Shikimate kinase from Staphylococcus aureus poses a mixed chemical problem: at this site, nonpolar side chains lie among charged groups and glycine-rich loops, so a binder must cover greasy surface without stranding the polar atoms beside it. All structures and binding outcomes described here are computed predictions, not measurements.

The target sequence is: MNHDKSPIILIGFMGTGKSTIGKYVADEQNLSFIDIDSYIEEKYKLTIPEIFSKHGEQYFRNLEFTCLQECINTADIIATGGGIIESEEVFNFLKNQKNIIWLDCNIDIIYSRINDDPHRPNANNKTIKQLNDLYCSRILRYNEIAFKKFDSHLLSISEIYYELLNLIKASDQY

The starting design, a 76-residue helical minibinder, is: SRELTDEEIDRAFADFFRLFDERYDRDRAEYEAAGRSIEELDAESDELFVALFYLFEYALDGPPEGLERVDRLIRS

Structure prediction before any mutation:
Amino acid sequence: MNHDKSPIILIGFMGTGKSTIGKYVADEQNLSFIDIDSYIEEKYKLTIPEIFSKHGEQYFRNLEFTCLQECINTADIIATGGGIIESEEVFNFLKNQKNIIWLDCNIDIIYSRINDDPHRPNANNKTIKQLNDLYCSRILRYNEIAFKKFDSHLLSISEIYYELLNLIKASDQY
Amino acid sequence: SRELTDEEIDRAFADFFRLFDERYDRDRAEYEAAGRSIEELDAESDELFVALFYLFEYALDGPPEGLERVDRLIRS
């Protein structure tokens, strides 16, 4: 009986390939995959920006929590949005999950590109600080709950795929 | 059709930050004209940044028209 198995839950900033890698691994291994944002949009028939515009961010975060709880029991691999840990309820729920995998982006490359853009001379330091504060806030929470971290600076997409495959095989021995 | 190139991602980040800078400058001018506190502006701007950056992250992983929606929300 495999009710002790937990899904692999992918967290991290955008642009790290969470959904792409997660879906690819699931398809190759004949496992189920859910992207939480897509699940929300399908269930409520609204896009994420429409939900924000009509009901606000906090309402969206409540939907995120509800949908995550629904998916935890039905999917083998779950991809989440970068802000999944912004809600205290979701963060506390995720702390009790076993197979949380943090796909980390190299945010320093993005900072470098923004600061070196000739079309943004003398960029407003406020906005760069806002990004840095957001990033630092998120990585503290990712680090607290993640079972394992993959750094996109150090690992290729193929290497991340292989590591996820190994985790699936270890958990699926039953 | 789903993956943006590195150049497209760089362009999208540059546009997001440029538009958000422009909005902050506009909002600051409005606050100063109304005699309102810059600390209040900064707090509201921080909340707005978190929300809009999340939508921007969503748009980077989705169809290209999502970035246009984010741009409109930043300008509004």

The binder meets the target mainly through its first and second helices. Each variant is made from, and compared with, the best design so far, called the parent.

D46E/Y58L ranks far lower than the parent. In the parent's second helix, D46 forms a salt bridge with target K126 and a hydrogen bond with Q130, while Y58 lies against target D37, I48 and P49 and hydrogen-bonds to E41. Glutamate lengthens the acid and leucine removes the ring and hydroxyl. Either could be responsible, and the variant has no reliably predicted placement.

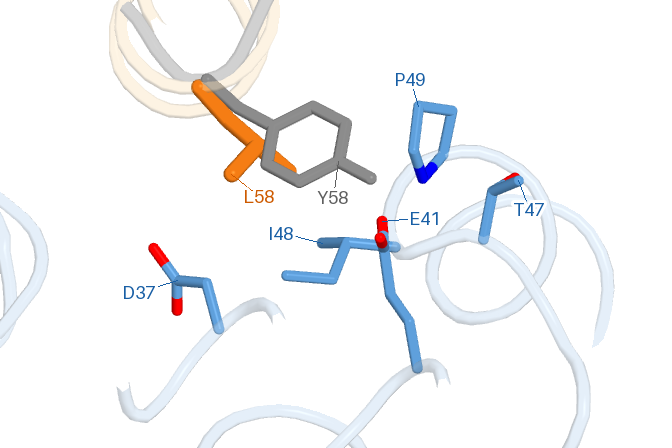
Y58L is shown near target D37, E41, I48 and P49, with the old side chain gray, the new one orange and target residues blue. In every panel, a dashed line is a polar contact in that particular model; some don't hold up in repeat predictions, and the text doesn't count them.

F17V/E57W ranks lower, and its position on the target is uncertain. Binder F17, in the first helix, rests among target I114, R120, T127, I128 and L131. Binder E57, in the second, pairs with target R138 and hydrogen-bonds to the M14 backbone. Valine may reach too little of the first patch, and tryptophan cannot supply the charge for the second.

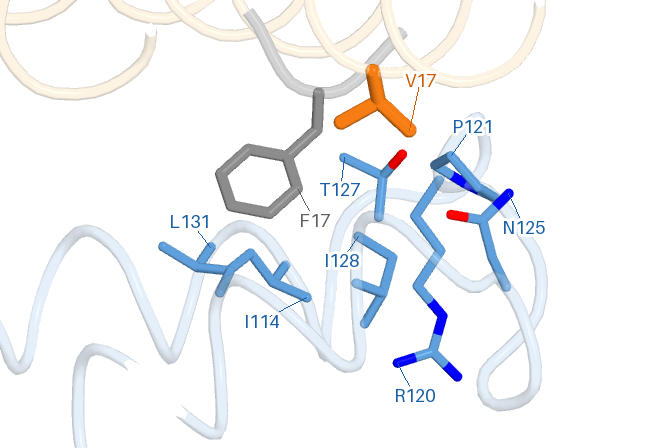
F17V is shown among target I114, R120, T127, I128 and L131.

With F17Y/F49Q/Y58V, the design ranks far lower and yields no dependable complex. The changes add polarity at binder F17 and F49, both of which touch target T127 and L131, and remove the hydroxyl that meets target E41. Polar groups may be poorly tolerated around target L131, although the effects cannot be separated.

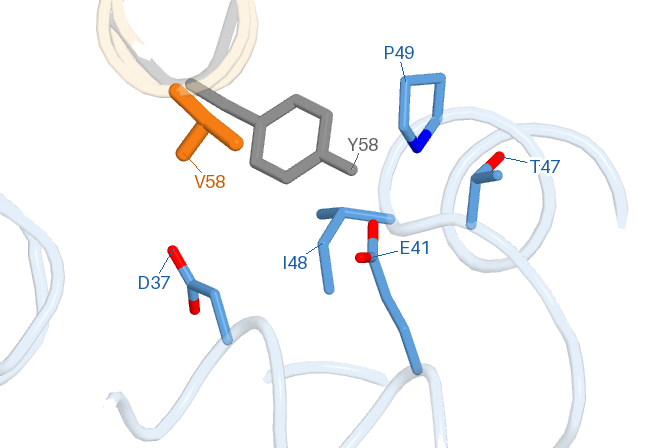
Y58V is overlaid on the parent's pose beside target D37, E41, I48 and P49.

The D42H/F53L variant ranks far lower. In the parent's second helix, D42 lies against target K126, and F53 fits among target F13, M14, L131 and L134. The new contacts cannot be read with confidence, but losing an acid beside the lysine or a large ring in that nonpolar cluster is a plausible cost.

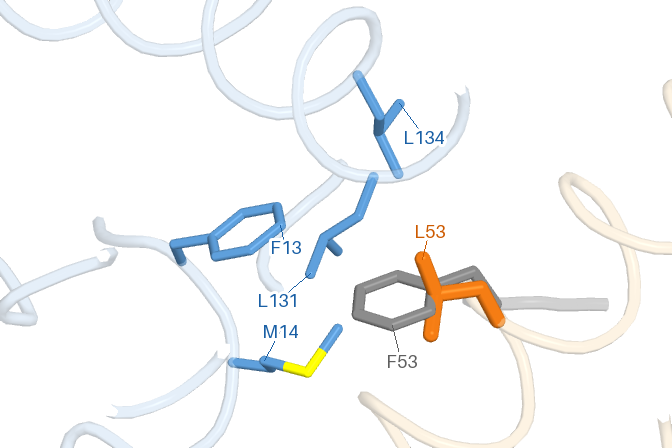
F53L is shown with target F13, M14, L131 and L134.

Combining D10N/D21M/S45R puts the design far lower, with no trustworthy binding geometry. The first-helix acids D10 and D21 form salt bridges with target R113 and R120, respectively, and binder S45 hydrogen-bonds to target Q130. Removing both acids while adding an arginine probably suits this basic surface poorly.

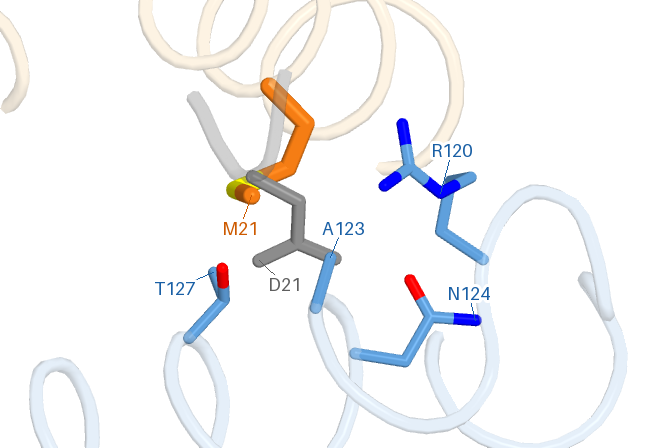
D21M is shown beside target R120, A123, N124 and T127.

L19R/D46E ranks far lower and cannot be placed reliably. Binder L19, in the first helix, has no consistent target contact, whereas D46 engages target K126 and Q130. The recurrence of D46E in a poor variant suggests that the acid's length matters, though L19R could also disturb the binder itself.

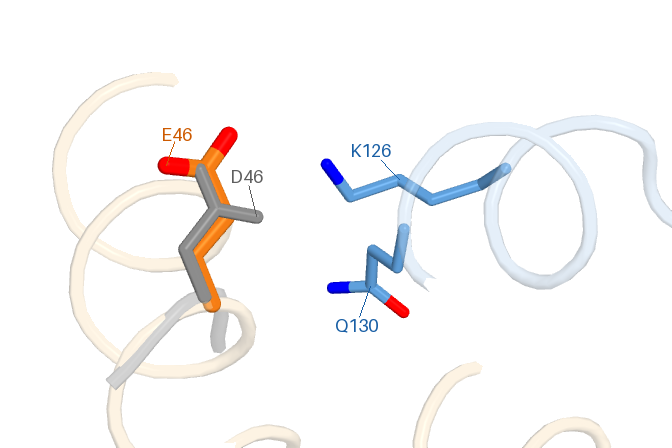
D46E is shown with target K126 and Q130.

R69L/S76E ranks about level with the parent and is not kept. In the third helix, R69 only grazes target T47, and its leucine replacement rests on target P49. The binder's terminal residue has no lasting contact in either form. Meanwhile, binder F53 loses touch with target F13, possibly offsetting the new packing.

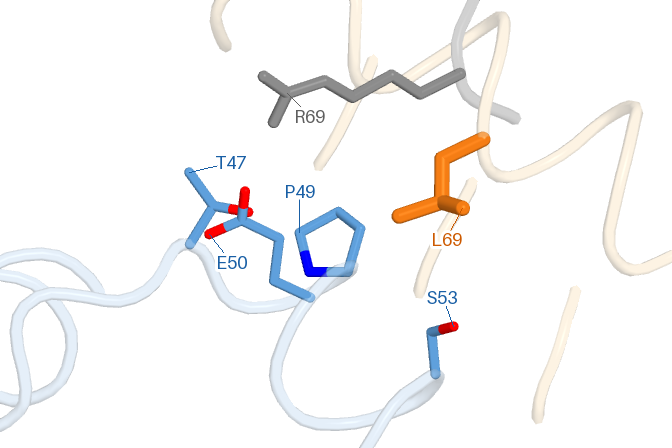
R69L is shown near target T47, P49, E50 and S53.

For D21H/V50I/Y54F, the ranking is lower. Binder H21 still hydrogen-bonds to target N124 but gives up the R120 salt bridge and T127 hydrogen bond. In the second helix, I50 touches target L134 as valine does, and F54 stays against target F52 and F60 but cannot hydrogen-bond to D37. The lost polar interactions are the likeliest cause.

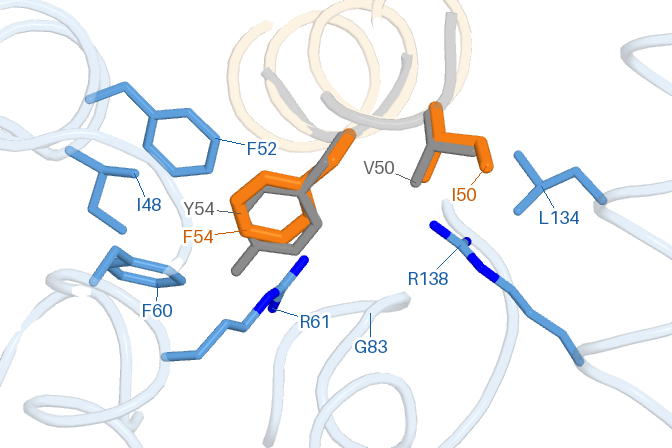
Y54F and V50I are shown with target I48, F52, F60, G83 and L134.

F13M/F17M ranks far higher and becomes the parent. In the first helix, M13 retains target M14 but loses I110 and I114, while binder M17 retains target T127, I128 and L131 but loses I114 and R120. Binder F56 newly reaches target M14. These contacts alone do not explain so large a gain. Long, flexible, nonpolar side chains may let the helices settle better than rigid rings do, but neither change is tested alone.

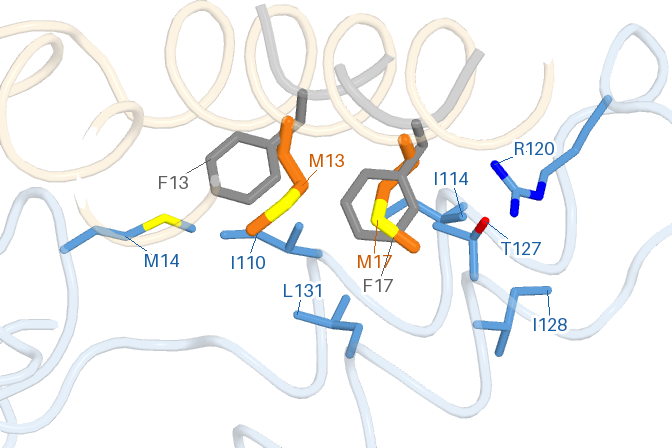
F13M and F17M are shown among target M14, I110, I114, R120, T127 and L131.

E3R/D6E leaves the ranking essentially unchanged, and the parent stays. Binder E3, in the N-terminal loop, now only brushes target G17 and T20, and arginine finds no stable partner there. Position 6, in the first helix, has no regular contact as either acid, so little changes at the interface.

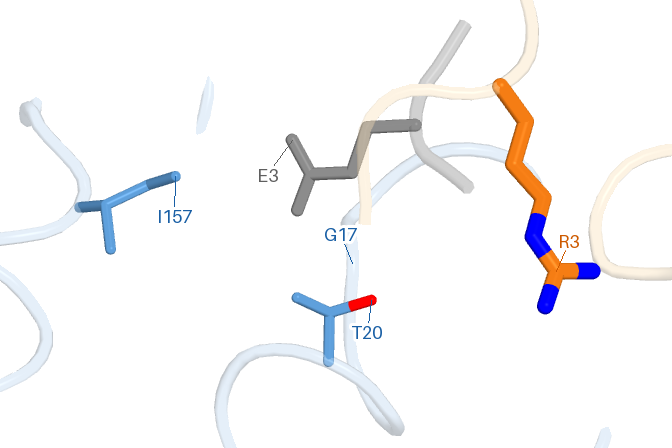
E3R is shown near target G17, T20 and I157.

The A51L/F53L variant ranks far lower. In the second helix, L51 keeps alanine's contact with target F52 but not with target E57, and binder L53 no longer reaches target L131. Binder Y54 and L60 also part from target G81 and M14, respectively. Both variants containing F53L fare badly, suggesting a need for the ring, although crowding at position 51 may contribute here.

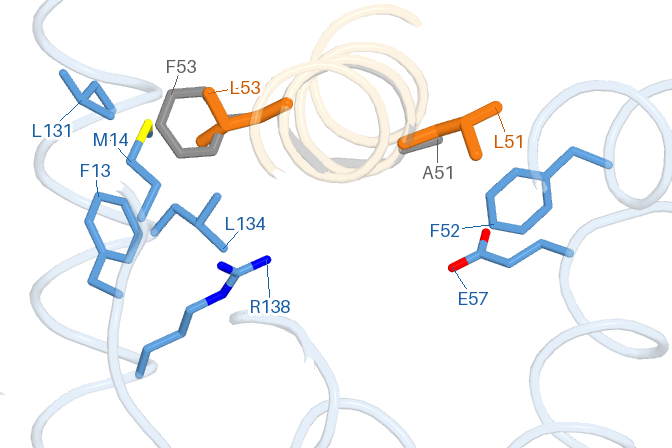
A51L and F53L are shown with target F13, M14, F52, E57, L131 and L134.

E3R/D6S/Y54A ranks higher and is carried forward with the methionines. Binder R3 now lies against target T16, G17 and S152 and hydrogen-bonds to the backbones of S152 and L155, while binder S6 skims target I110, R113 and H153. Binder S1 and L4 gain backbone hydrogen bonds to target T20 and G15. Binder A54 keeps only target F52, giving up the D37 hydrogen bond, and binder F53 loses target L131. Because E3R brings no gain alongside D6E, the smaller residues at 6 or 54 may be what lets the N-terminal loop engage.

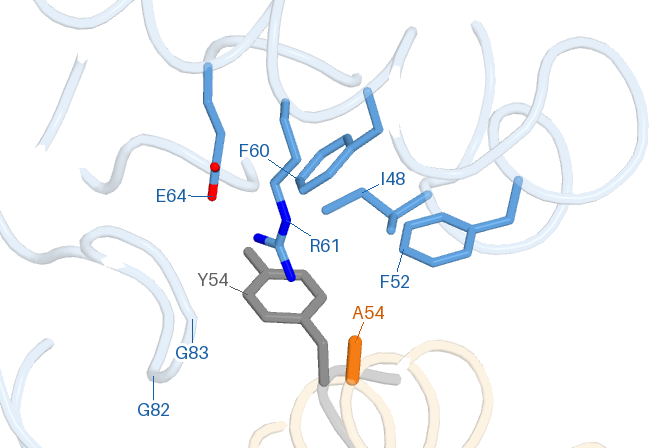
Y54A is shown among target I48, F52, F60, R61 and G83.

With E22A/D42E/L48D, the design ranks about the same and does not replace the parent. Binder positions 22 and 48, in the first and second helices, lack persistent target contacts before and after. Binder E42 touches target K126 as aspartate does, consistent with either acid serving there. A new contact between binder R3 and target I157 brings no evident benefit.

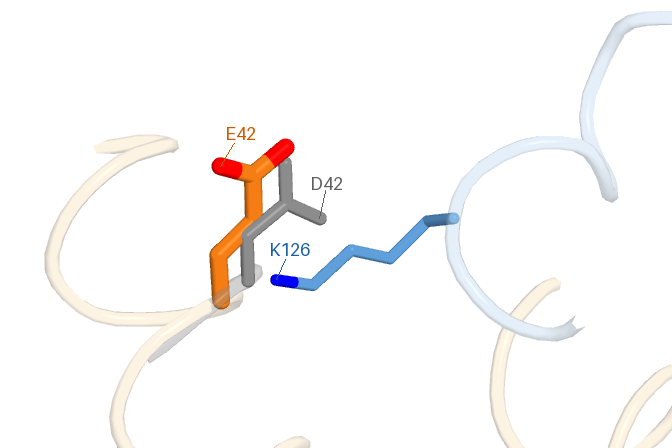
D42E is shown beside target K126.

D21A/E47K ranks lower. Binder A21 contacts target N124 but forfeits the R120 salt bridge and T127 hydrogen bond, while second-helix position 47 remains without a regular partner. The binder shifts: its D15 takes over target R120, its S1 releases target T20, and its R3 trades target T16 and G17 for T20. Loss of D21 plausibly drives this rearrangement, though the charge reversal at 47 cannot be excluded.

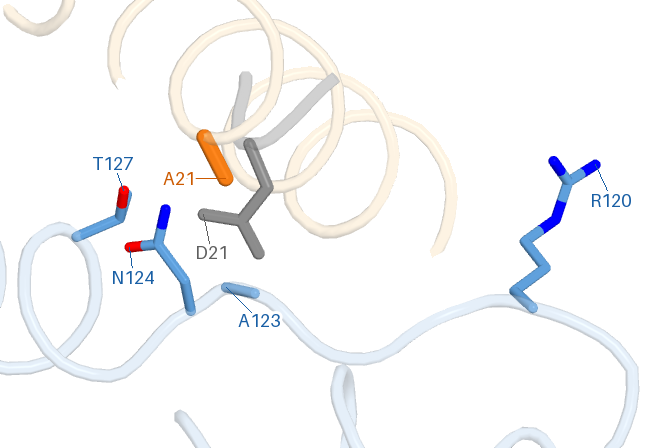
D21A is shown with target R120, A123, N124 and T127.

R2E/D42V/S45A ranks far lower, and no convincing complex emerges. In the parent, loop residue R2 makes only glancing contact with target G15, G17 and T20, whereas D42 lies against target K126 and S45 hydrogen-bonds to target Q130. Stripping the acid and hydroxyl from this polar patch is a likely cost, but R2E may share the blame.

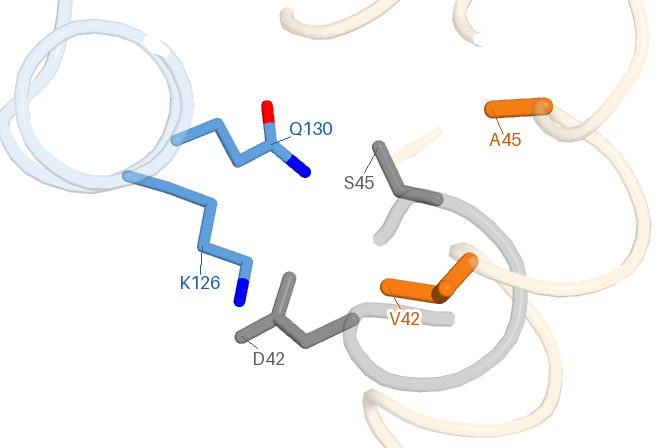
D42V and S45A are overlaid on the parent's pose beside target K126 and Q130.

The best design overall carries E3R/D6S/F13M/F17M/Y54A. It ranks far higher than the starting design and has a confidently predicted interface.

Its sequence is: SRRLTSEEIDRAMADFMRLFDERYDRDRAEYEAAGRSIEELDAESDELFVALFALFEYALDGPPEGLERVDRLIRS

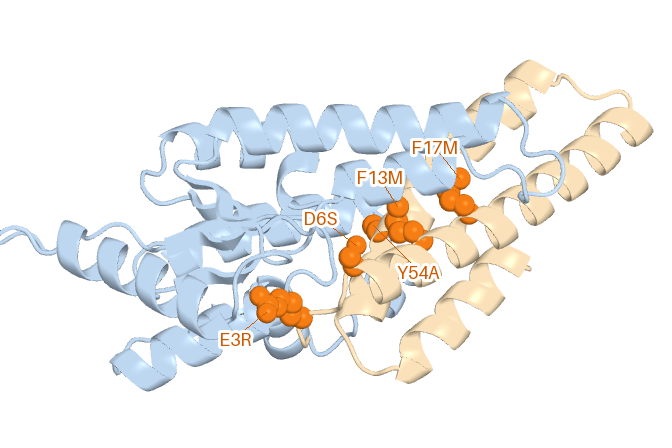
The whole final complex is shown with the target pale blue, the binder pale orange and side chains that differ from the start as orange spheres.

The predictions favor a nonpolar center with methionines at binder positions 13 and 17, facing target M14 and L131, and phenylalanine at 53, against target F13 and L134. Around it, they favor aspartate at 21 for target R120 and T127, and either acid at 42, serine at 45 and aspartate at 46 for target K126 and Q130. Binder D10 and E57 retain salt bridges to target arginines, while F49 and Y58 supply aromatic packing. Arginine at 3 is favored together with small residues at 6 and 54. Because every variant combines changes, these preferences remain inferences. The predictions argue against removing the acids that face basic target residues, lengthening D46, or replacing the rings at 49, 53 and 58 with smaller or more polar side chains.